Changes to a minibinder against a bacterial four-helix bundle protein

The target was a four-helix bundle protein from bacteria.

Target sequence: MTKSNYDLEKRTTEFSEDMIVFLKTIKKDMINMPLISQLIRSATSIGANYFEANGACSQKDFKNKIAICKKEARETKYWLQLIAKSNPDEKEKCLKFWKEAQELTLIFSKIIITIDKK

Starting binder: KKKMSLSDAQEIIRRIMYNARKAPKKPVKDYDFDGDDGSALDVLAYLIRELSKGFYDLLEEYGVDFDERDEYADLLSEPLDDFDLDEIFKLAQ

Structure prediction before any mutation:
């Protein structure tokens, strides 16, 4: 599959959309409901804050928004591990999202470090 | 099952990044580099994807469970932080 560009806005939006579809399939019980709530908040916050970063008025503001994106991506990995623990039959799907969240974390981390080295 | 120390994980990650810097570059199917657009974010995303593939393979070889991956994922950040962005651009050329 070919993409004409590596648009992070599109990538983080697709991550959020895929996460919504996935979480709709998770059993809704007293344990899963709080975990689902946390996971969807953190996962969608990645794209929301990256969108804000692209509208930033300064490099410092941009870096601060990217730092938030990184924090939310790291948090998303944690909730995925807990969802997988609570729902072992969903472990493969959780791992797929975890890998994407991990890659996003590394991308945001490198952006921040590159800005700091200037 | 053997527990990997933080020092072991850091060394493995440094090894992966070192080898990736030397590897011939080819576009991956998930990202299109057909045009040489030179975008830093495009190059970074491509390199992160390739390094991550190697990292996942090593975690699997060492029998690292999903529950333990977060500990090792943080160890990847330090070697990547030292990776010069100019070097990444050169590797993508």
């Amino acid at each position: 599959m070919t993409k004409s560009n590596y648009d992070l806005e599109k990538r983080t939006t697709e991550f959020s959309e895929d996460m919504i579809v996935f979480l709709k399939t998770i059993k809704k019980d007293m344990i899963n409901m709080p975990l689902i709530s946390q996971l969807i908040r953190s996962a969608t916050s990645i794209g929301a804050n990256y969108f804000e970063a692209n509208g930033a008025c300064s490099q410092k503001d941009f870096k601060n928004k990217i730092a938030i994106c990184k924090k939310e991506a790291r948090e998303t990995k944690y909730w995925l591990q807990l969802i997988a623990k609570s729902n072992p039959d969903e472990k493969e799907k959780c791992l797929k999202f975890w890998k994407e969240a991990q890659e996003l974390t590394l991308i945001f981390s490198k952006i921040i470090i590159t800005i700091d080295k200037k | 099952k053997k527990k990997m120390s933080l020092s072991d994980a850091q060394e493995i990650i440094r090894r992966i990044m070192y080898n990736a810097r030397k590897a011939p570059k080819k576009p991956v199917k998930d990202y299109d580099f057909d045009g040489d657009d030179g975008s830093a974010l495009d190059v970074l995303a491509y390199l992160i994807r390739e390094l991550s593939k190697g990292f996942y393979d090593l975690l699997e070889e060492y029998g690292v469970d999903f529950d333990e991956r977060d500990e090792y994922a943080d160890l990847l950040s330090e070697p990547l932080d030292d990776f010069d962005l100019d070097e990444i651009f050169k590797l993508a050329q």

All structures and effects on binding described here were computed, not measured.

Consider first the binder changes K29R, R49H, D67S and D70Q, which together were predicted to worsen binding. In the starting baseline, K29 made no lasting contact, while R49 in helix 2 formed salt bridges with target E100 and E103. D67 and D70 in helix 3 paired with target K85 and K77. The variant could not be placed reliably, perhaps because several charge pairs went at once.

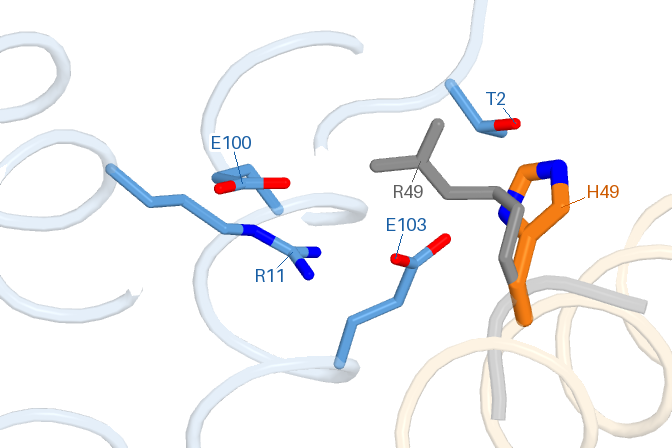
R49H near target R11, E100 and E103, with the old side chain gray, the new one orange and target residues blue. These views use one predicted model apiece and draw its polar contacts as dashes; the text follows the consensus of the predictions, so the two can differ.

For P27F with F66L, the predicted binding outlook was positive. Position 27 stayed off the interface. In helix 3, F66 had rested against target Q81, A84, K91, C94, L95 and W98, and L66 kept Q81, C94, L95 and W98. Binder A73 gained a backbone hydrogen bond to target Q102. The smaller leucine may have let the helix settle better. This variant became the baseline.

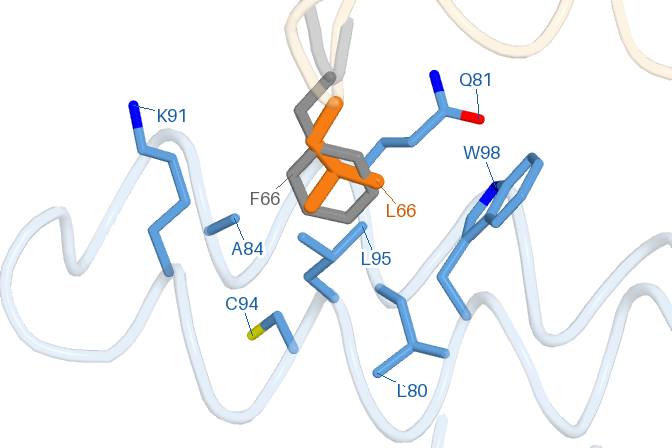
F66L among target Q81, C94, L95 and W98.

D34Y, L66H, L76M and L80E were evaluated together, and the prediction was strongly unfavorable. No dependable complex emerged. D34 had been free of the target, but binder L76 and L80 had lain against target L106 and K110. Polar replacements at 66 and 80 plausibly weakened the nonpolar packing along helix 3.

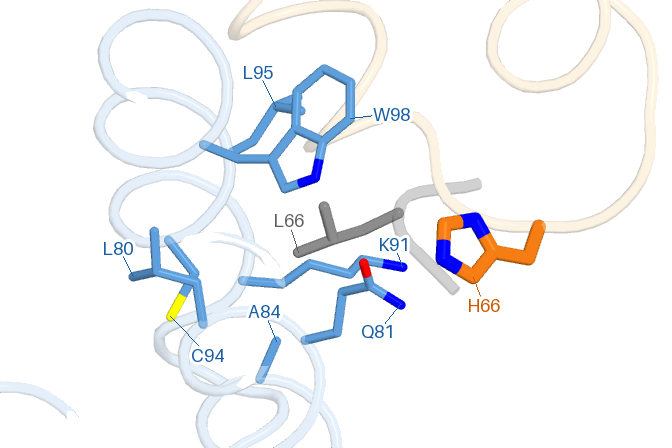
L66H, laid onto the baseline pose, near target C94, L95 and W98.

Computationally, the binder carrying D34E, D36N, R49Y and S52V bound far less favorably than the baseline. Its position on the target was uncertain. Loop residues D34 and D36 had made little or no contact, whereas R49 and S52 both met target E103. Losing the positive charge and placing valine beside that carboxylate may have been costly.

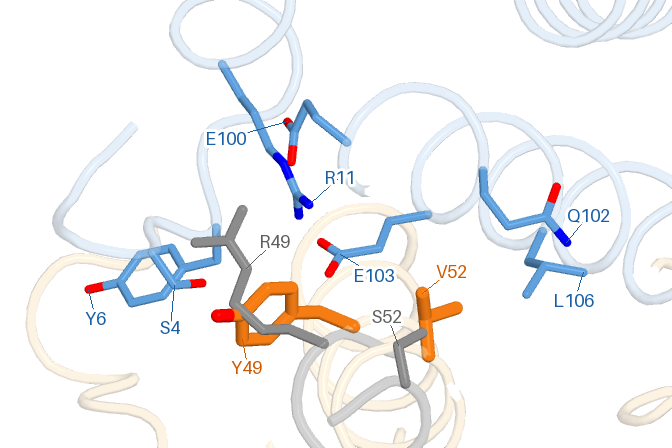
R49Y and S52V near target R11, E100 and E103.

The predicted consequence of L44F and L66D for complex formation was a large loss. L44 in helix 2 had leaned on target I107 and K110, and neither new residue could be located with confidence. Aspartate at 66 would put a charge against target L95 and W98, a likely penalty, and phenylalanine may have crowded position 44.

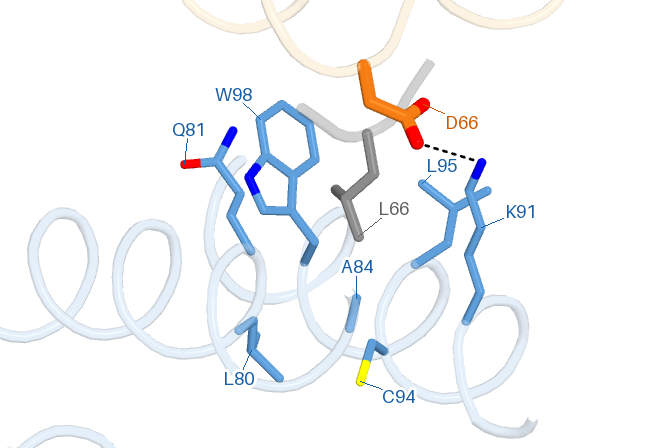
L66D near target C94, L95 and W98.

Applied to the baseline, L66E and D70L were predicted to be detrimental to binding. Again no reliable arrangement was found. D70 only grazed target Q81 in this baseline, so suspicion fell more on glutamate, whose carboxylate would be hard to hydrate in the nonpolar site that held L66.

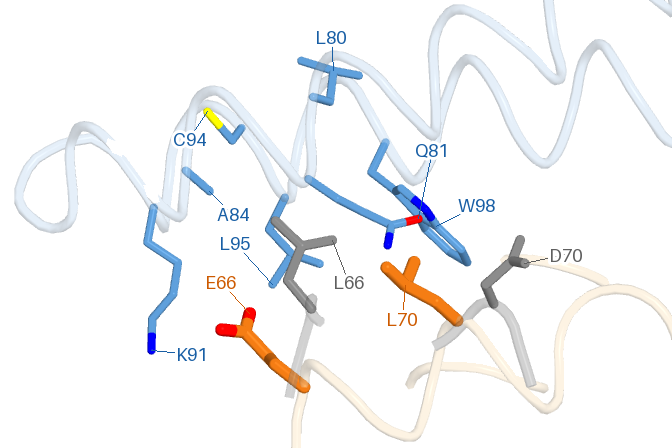
L66E and D70L, laid onto the baseline pose, near target Q81, L95 and W98.

Next came E50N and A73V, which were expected to worsen binding greatly. The modelled complex was unreliable. E50 had no persistent partner, but the backbone of A73 had bonded to target Q102. So close an approach may leave little room for a branched side chain.

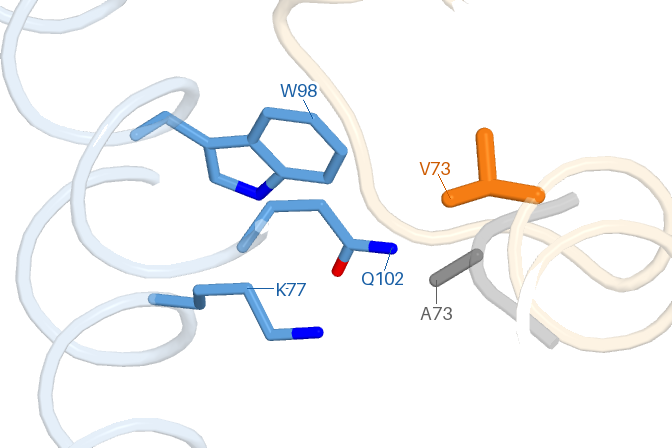
A73V, laid onto the baseline pose, near target K77, W98 and Q102.

The computed outlook for R49L with A73L was strongly negative. No clear binding mode remained. Leucine at 49 could not replace the salt bridges to target E100 and E103, and at 73 it added bulk beside target Q102. Either could have been responsible.

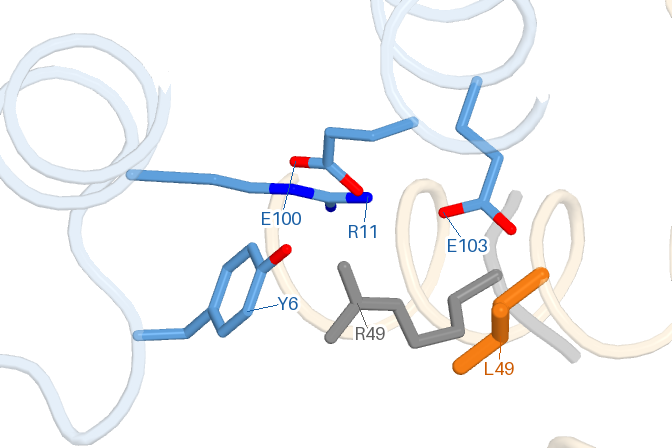
R49L near target R11, E100 and E103.

E50Y and F83Q were assessed as a pair, and the predicted effect was very unfavorable. The variant found no convincing placement. Binder E50 had been off the interface, and loop residue F83 had bonded to target K110 through its backbone, which glutamine could also do. The contacts did not explain the loss.

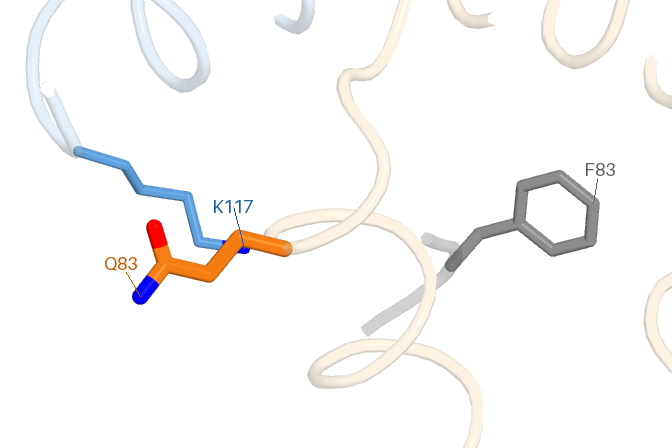
F83Q, laid onto the baseline pose, near target K117.

In the model, the binder with A45D, E50W, A73N and L85Y bound much less favorably than the baseline. Its orientation was unresolved. A45 had brushed target Y6, R11 and I107, and L85 in helix 4 had rested on target K110. Larger residues at the close approaches of 45 and 73 may have held the surfaces apart.

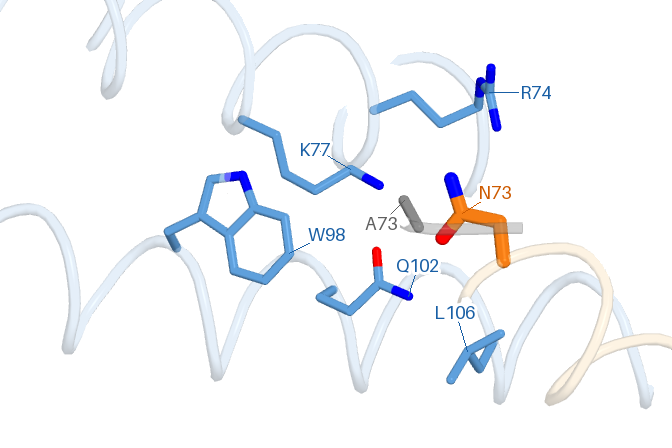
A73N, laid onto the baseline pose, near target K77, W98 and Q102.

For D34W, L41N, L44V and L85D, the computed consequence was a large loss of binding. No trustworthy complex formed in the prediction. The three leucines had covered target I107, K110 and I111. Polar residues at 41 and 85 probably thinned that nonpolar cover, although no single change could be blamed.

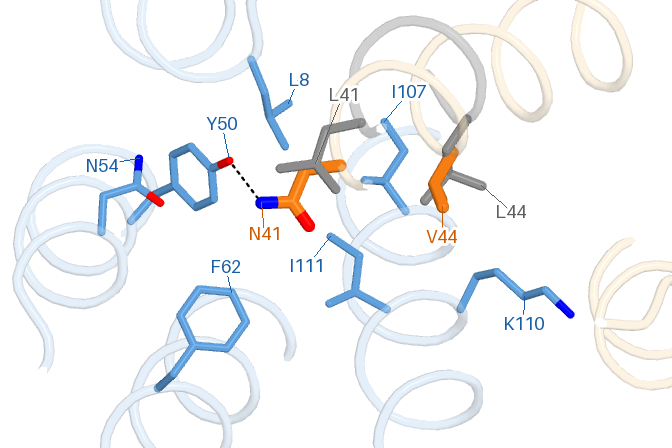
L41N and L44V near target L8, I107, K110 and I111.

Introduced together, D34P, A45H, E50Q and L66F were predicted to be highly detrimental. The binder could not be positioned with confidence. Phenylalanine had occupied site 66 in the starting complex, so its return seemed an insufficient explanation. Histidine may have been too large at 45, or proline may have reshaped the loop.

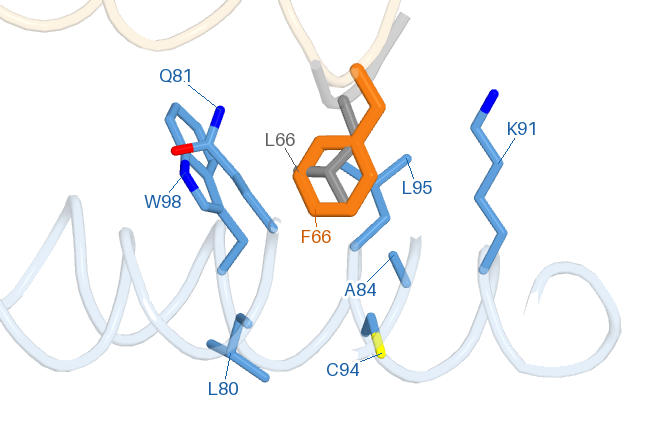
L66F among target Q81, C94, L95 and W98.

Consider L44T, Y56N, S77Q and D86F, which were predicted to improve binding. In helix 3, S77 had only skimmed target L106, while the longer Q77 hydrogen-bonded to target S109, and binder A73 now packed against target Q102. T44 kept target K110 but lost I107. N56 still touched target K99 but gave up tyrosine's hydrogen bonds to the K99 backbone and E103. Binder I48 also left target E103, and F86 had no consistent contact. The new hydrogen bond may have helped offset these losses. All four changes entered the baseline.

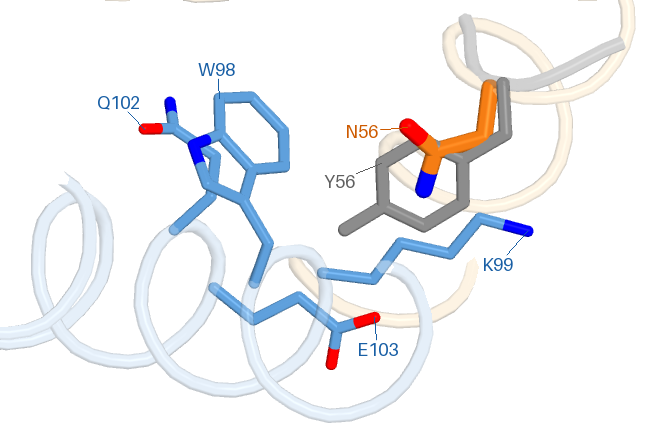
Y56N near target K99 and E103.

With Y31N, D42L, L47F and Y72F, the modelled binding outlook was positive. In helix 2, D42 had hovered by target Y6 and D7, whereas L42 packed against target K3 and Y6. Trading a carboxylate near another acid for a nonpolar contact plausibly helped. In helix 1, position 31 lost target Y6 and merely grazed K3, while 47 and 72 stayed off the interface. Binder I48 and L80 regained packing on target E103 and K110, respectively. The set was carried forward.

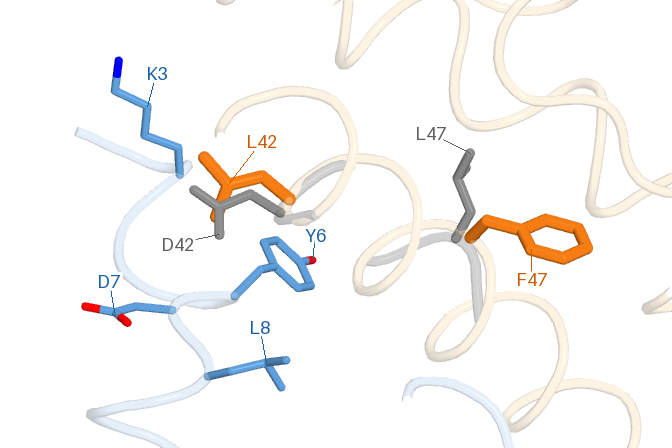
D42L and L47F with target K3, Y6, D7 and L8.

L42V and D65H were evaluated, and the predicted effect on binding was neutral. V42 touched target K3 and Y6 as leucine had, suggesting that either aliphatic residue would serve. H65, in a loop, lost the salt bridge from D65 to target K91. Binder R49 lost its pairing with target E100, while binder F55 gained contact with target W98, perhaps compensating. The baseline was retained.

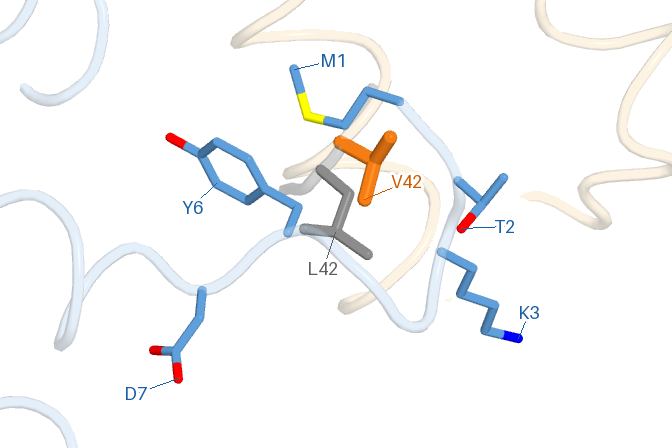
L42V near target K3 and Y6.

Computationally, the binder carrying Y46F and D70Q bound more favorably than the baseline. D70 had by now formed a salt bridge with target K77 and a hydrogen bond with Q81, while Q70 hydrogen-bonded to K77 alone. F46 in helix 2 lost the contact Y46 had made with target Y6. Binder R49 parted from target E100, L66 lost a backbone bond to target Q81, and R69 approached the like charge of target K99. These contacts did not account for the gain. Both changes were kept, and the result suggested that D70Q had not been the main problem in the first variant.

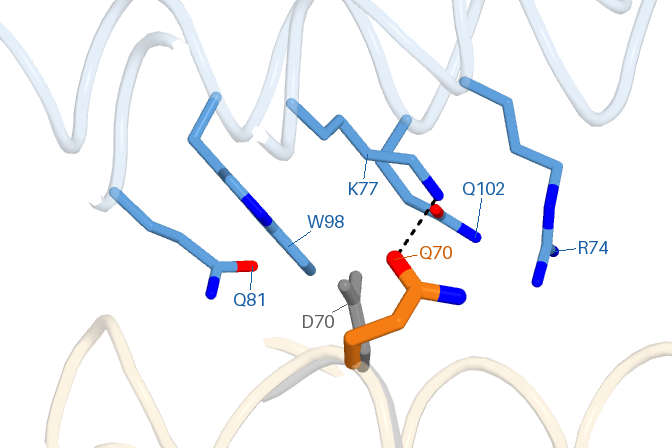
D70Q near target R74, K77 and Q81.

The predicted consequence of D65E, R69W, Q70I and L76I was a large loss of binding. E65 lost the salt bridge to target K91, and W69 lost arginine's packing against target L95 and W98. I70 traded the hydrogen bond to target K77 for contact with Q81 and W98, while I76 kept target L106. Binder L66 came away from target Q81, C94 and W98. Renewed contacts from T44 to target I107 and from R49 to target E100 apparently could not make up for unseating this end of helix 3.

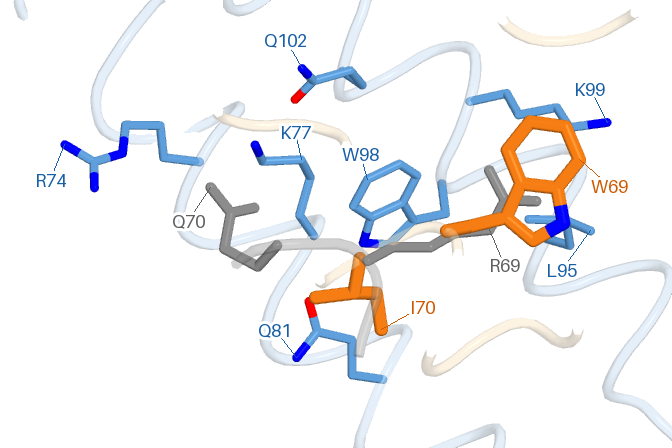
Q70I and R69W near target K77, Q81, L95 and W98.

Applied to the baseline, I48L and L66I were predicted to be severely detrimental. No reliable complex was obtained. I48 in helix 2 had packed against target E103, L106 and I107, and L66 had occupied the site beside target W98. Both changes preserved size and hydrophobicity but moved a branch point, suggesting that shape mattered at one or both positions.

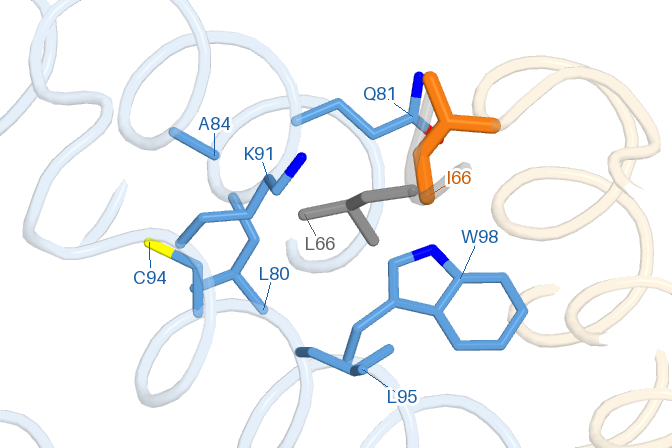
L66I, laid onto the baseline pose, near target C94, L95 and W98.

The best design was the variant that added Y46F and D70Q to the earlier P27F, F66L, L44T, Y56N, S77Q, D86F, Y31N, D42L, L47F and Y72F. It was predicted to bind far better than the start, with a confidently modelled interface.

Final binder: KKKMSLSDAQEIIRRIMYNARKAPKKFVKDNDFDGDDGSALLVTAFFIRELSKGFNDLLEEYGVDLDERQEFADLLQEPLDDFDLFEIFKLAQ

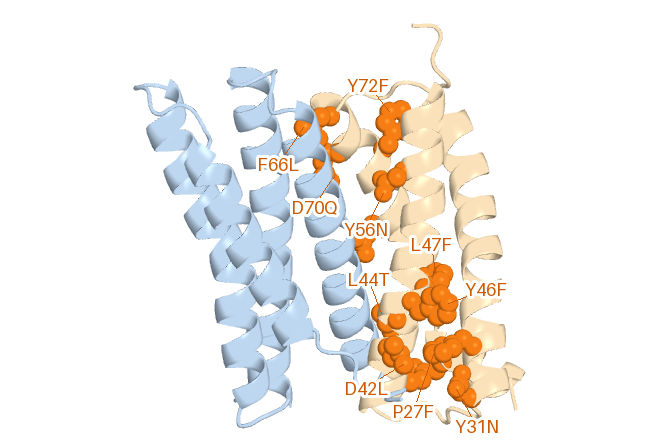
The final complex, with the target pale blue, the binder pale orange and side chains that differ from the start as orange spheres.

Changes always came in groups, so lessons about single positions remain inferences. The predictions favored an interface carried by binder helices 2 and 3. They favored leucine at 66 against target Q81, C94, L95 and W98, with R69 alongside, and isoleucine at 48 against target L106 and I107. Aliphatic residues suited 41 against target L8 and I111, 42 against target Y6, and 76 and 80 against target L106. Position 44 accepted the smaller threonine.

Around this packing, the predictions favored arginine at 49 for target E103 and glutamines at 70 and 77 for target K77 and S109. The best design also kept aspartates at 65, 67 and 74, facing target K91, K85 and R74. The predictions argued against charged or polar residues at 66, anything larger than alanine at 45 or 73, and replacing R49. Even swaps between leucine and isoleucine at 48 and 66 called for caution.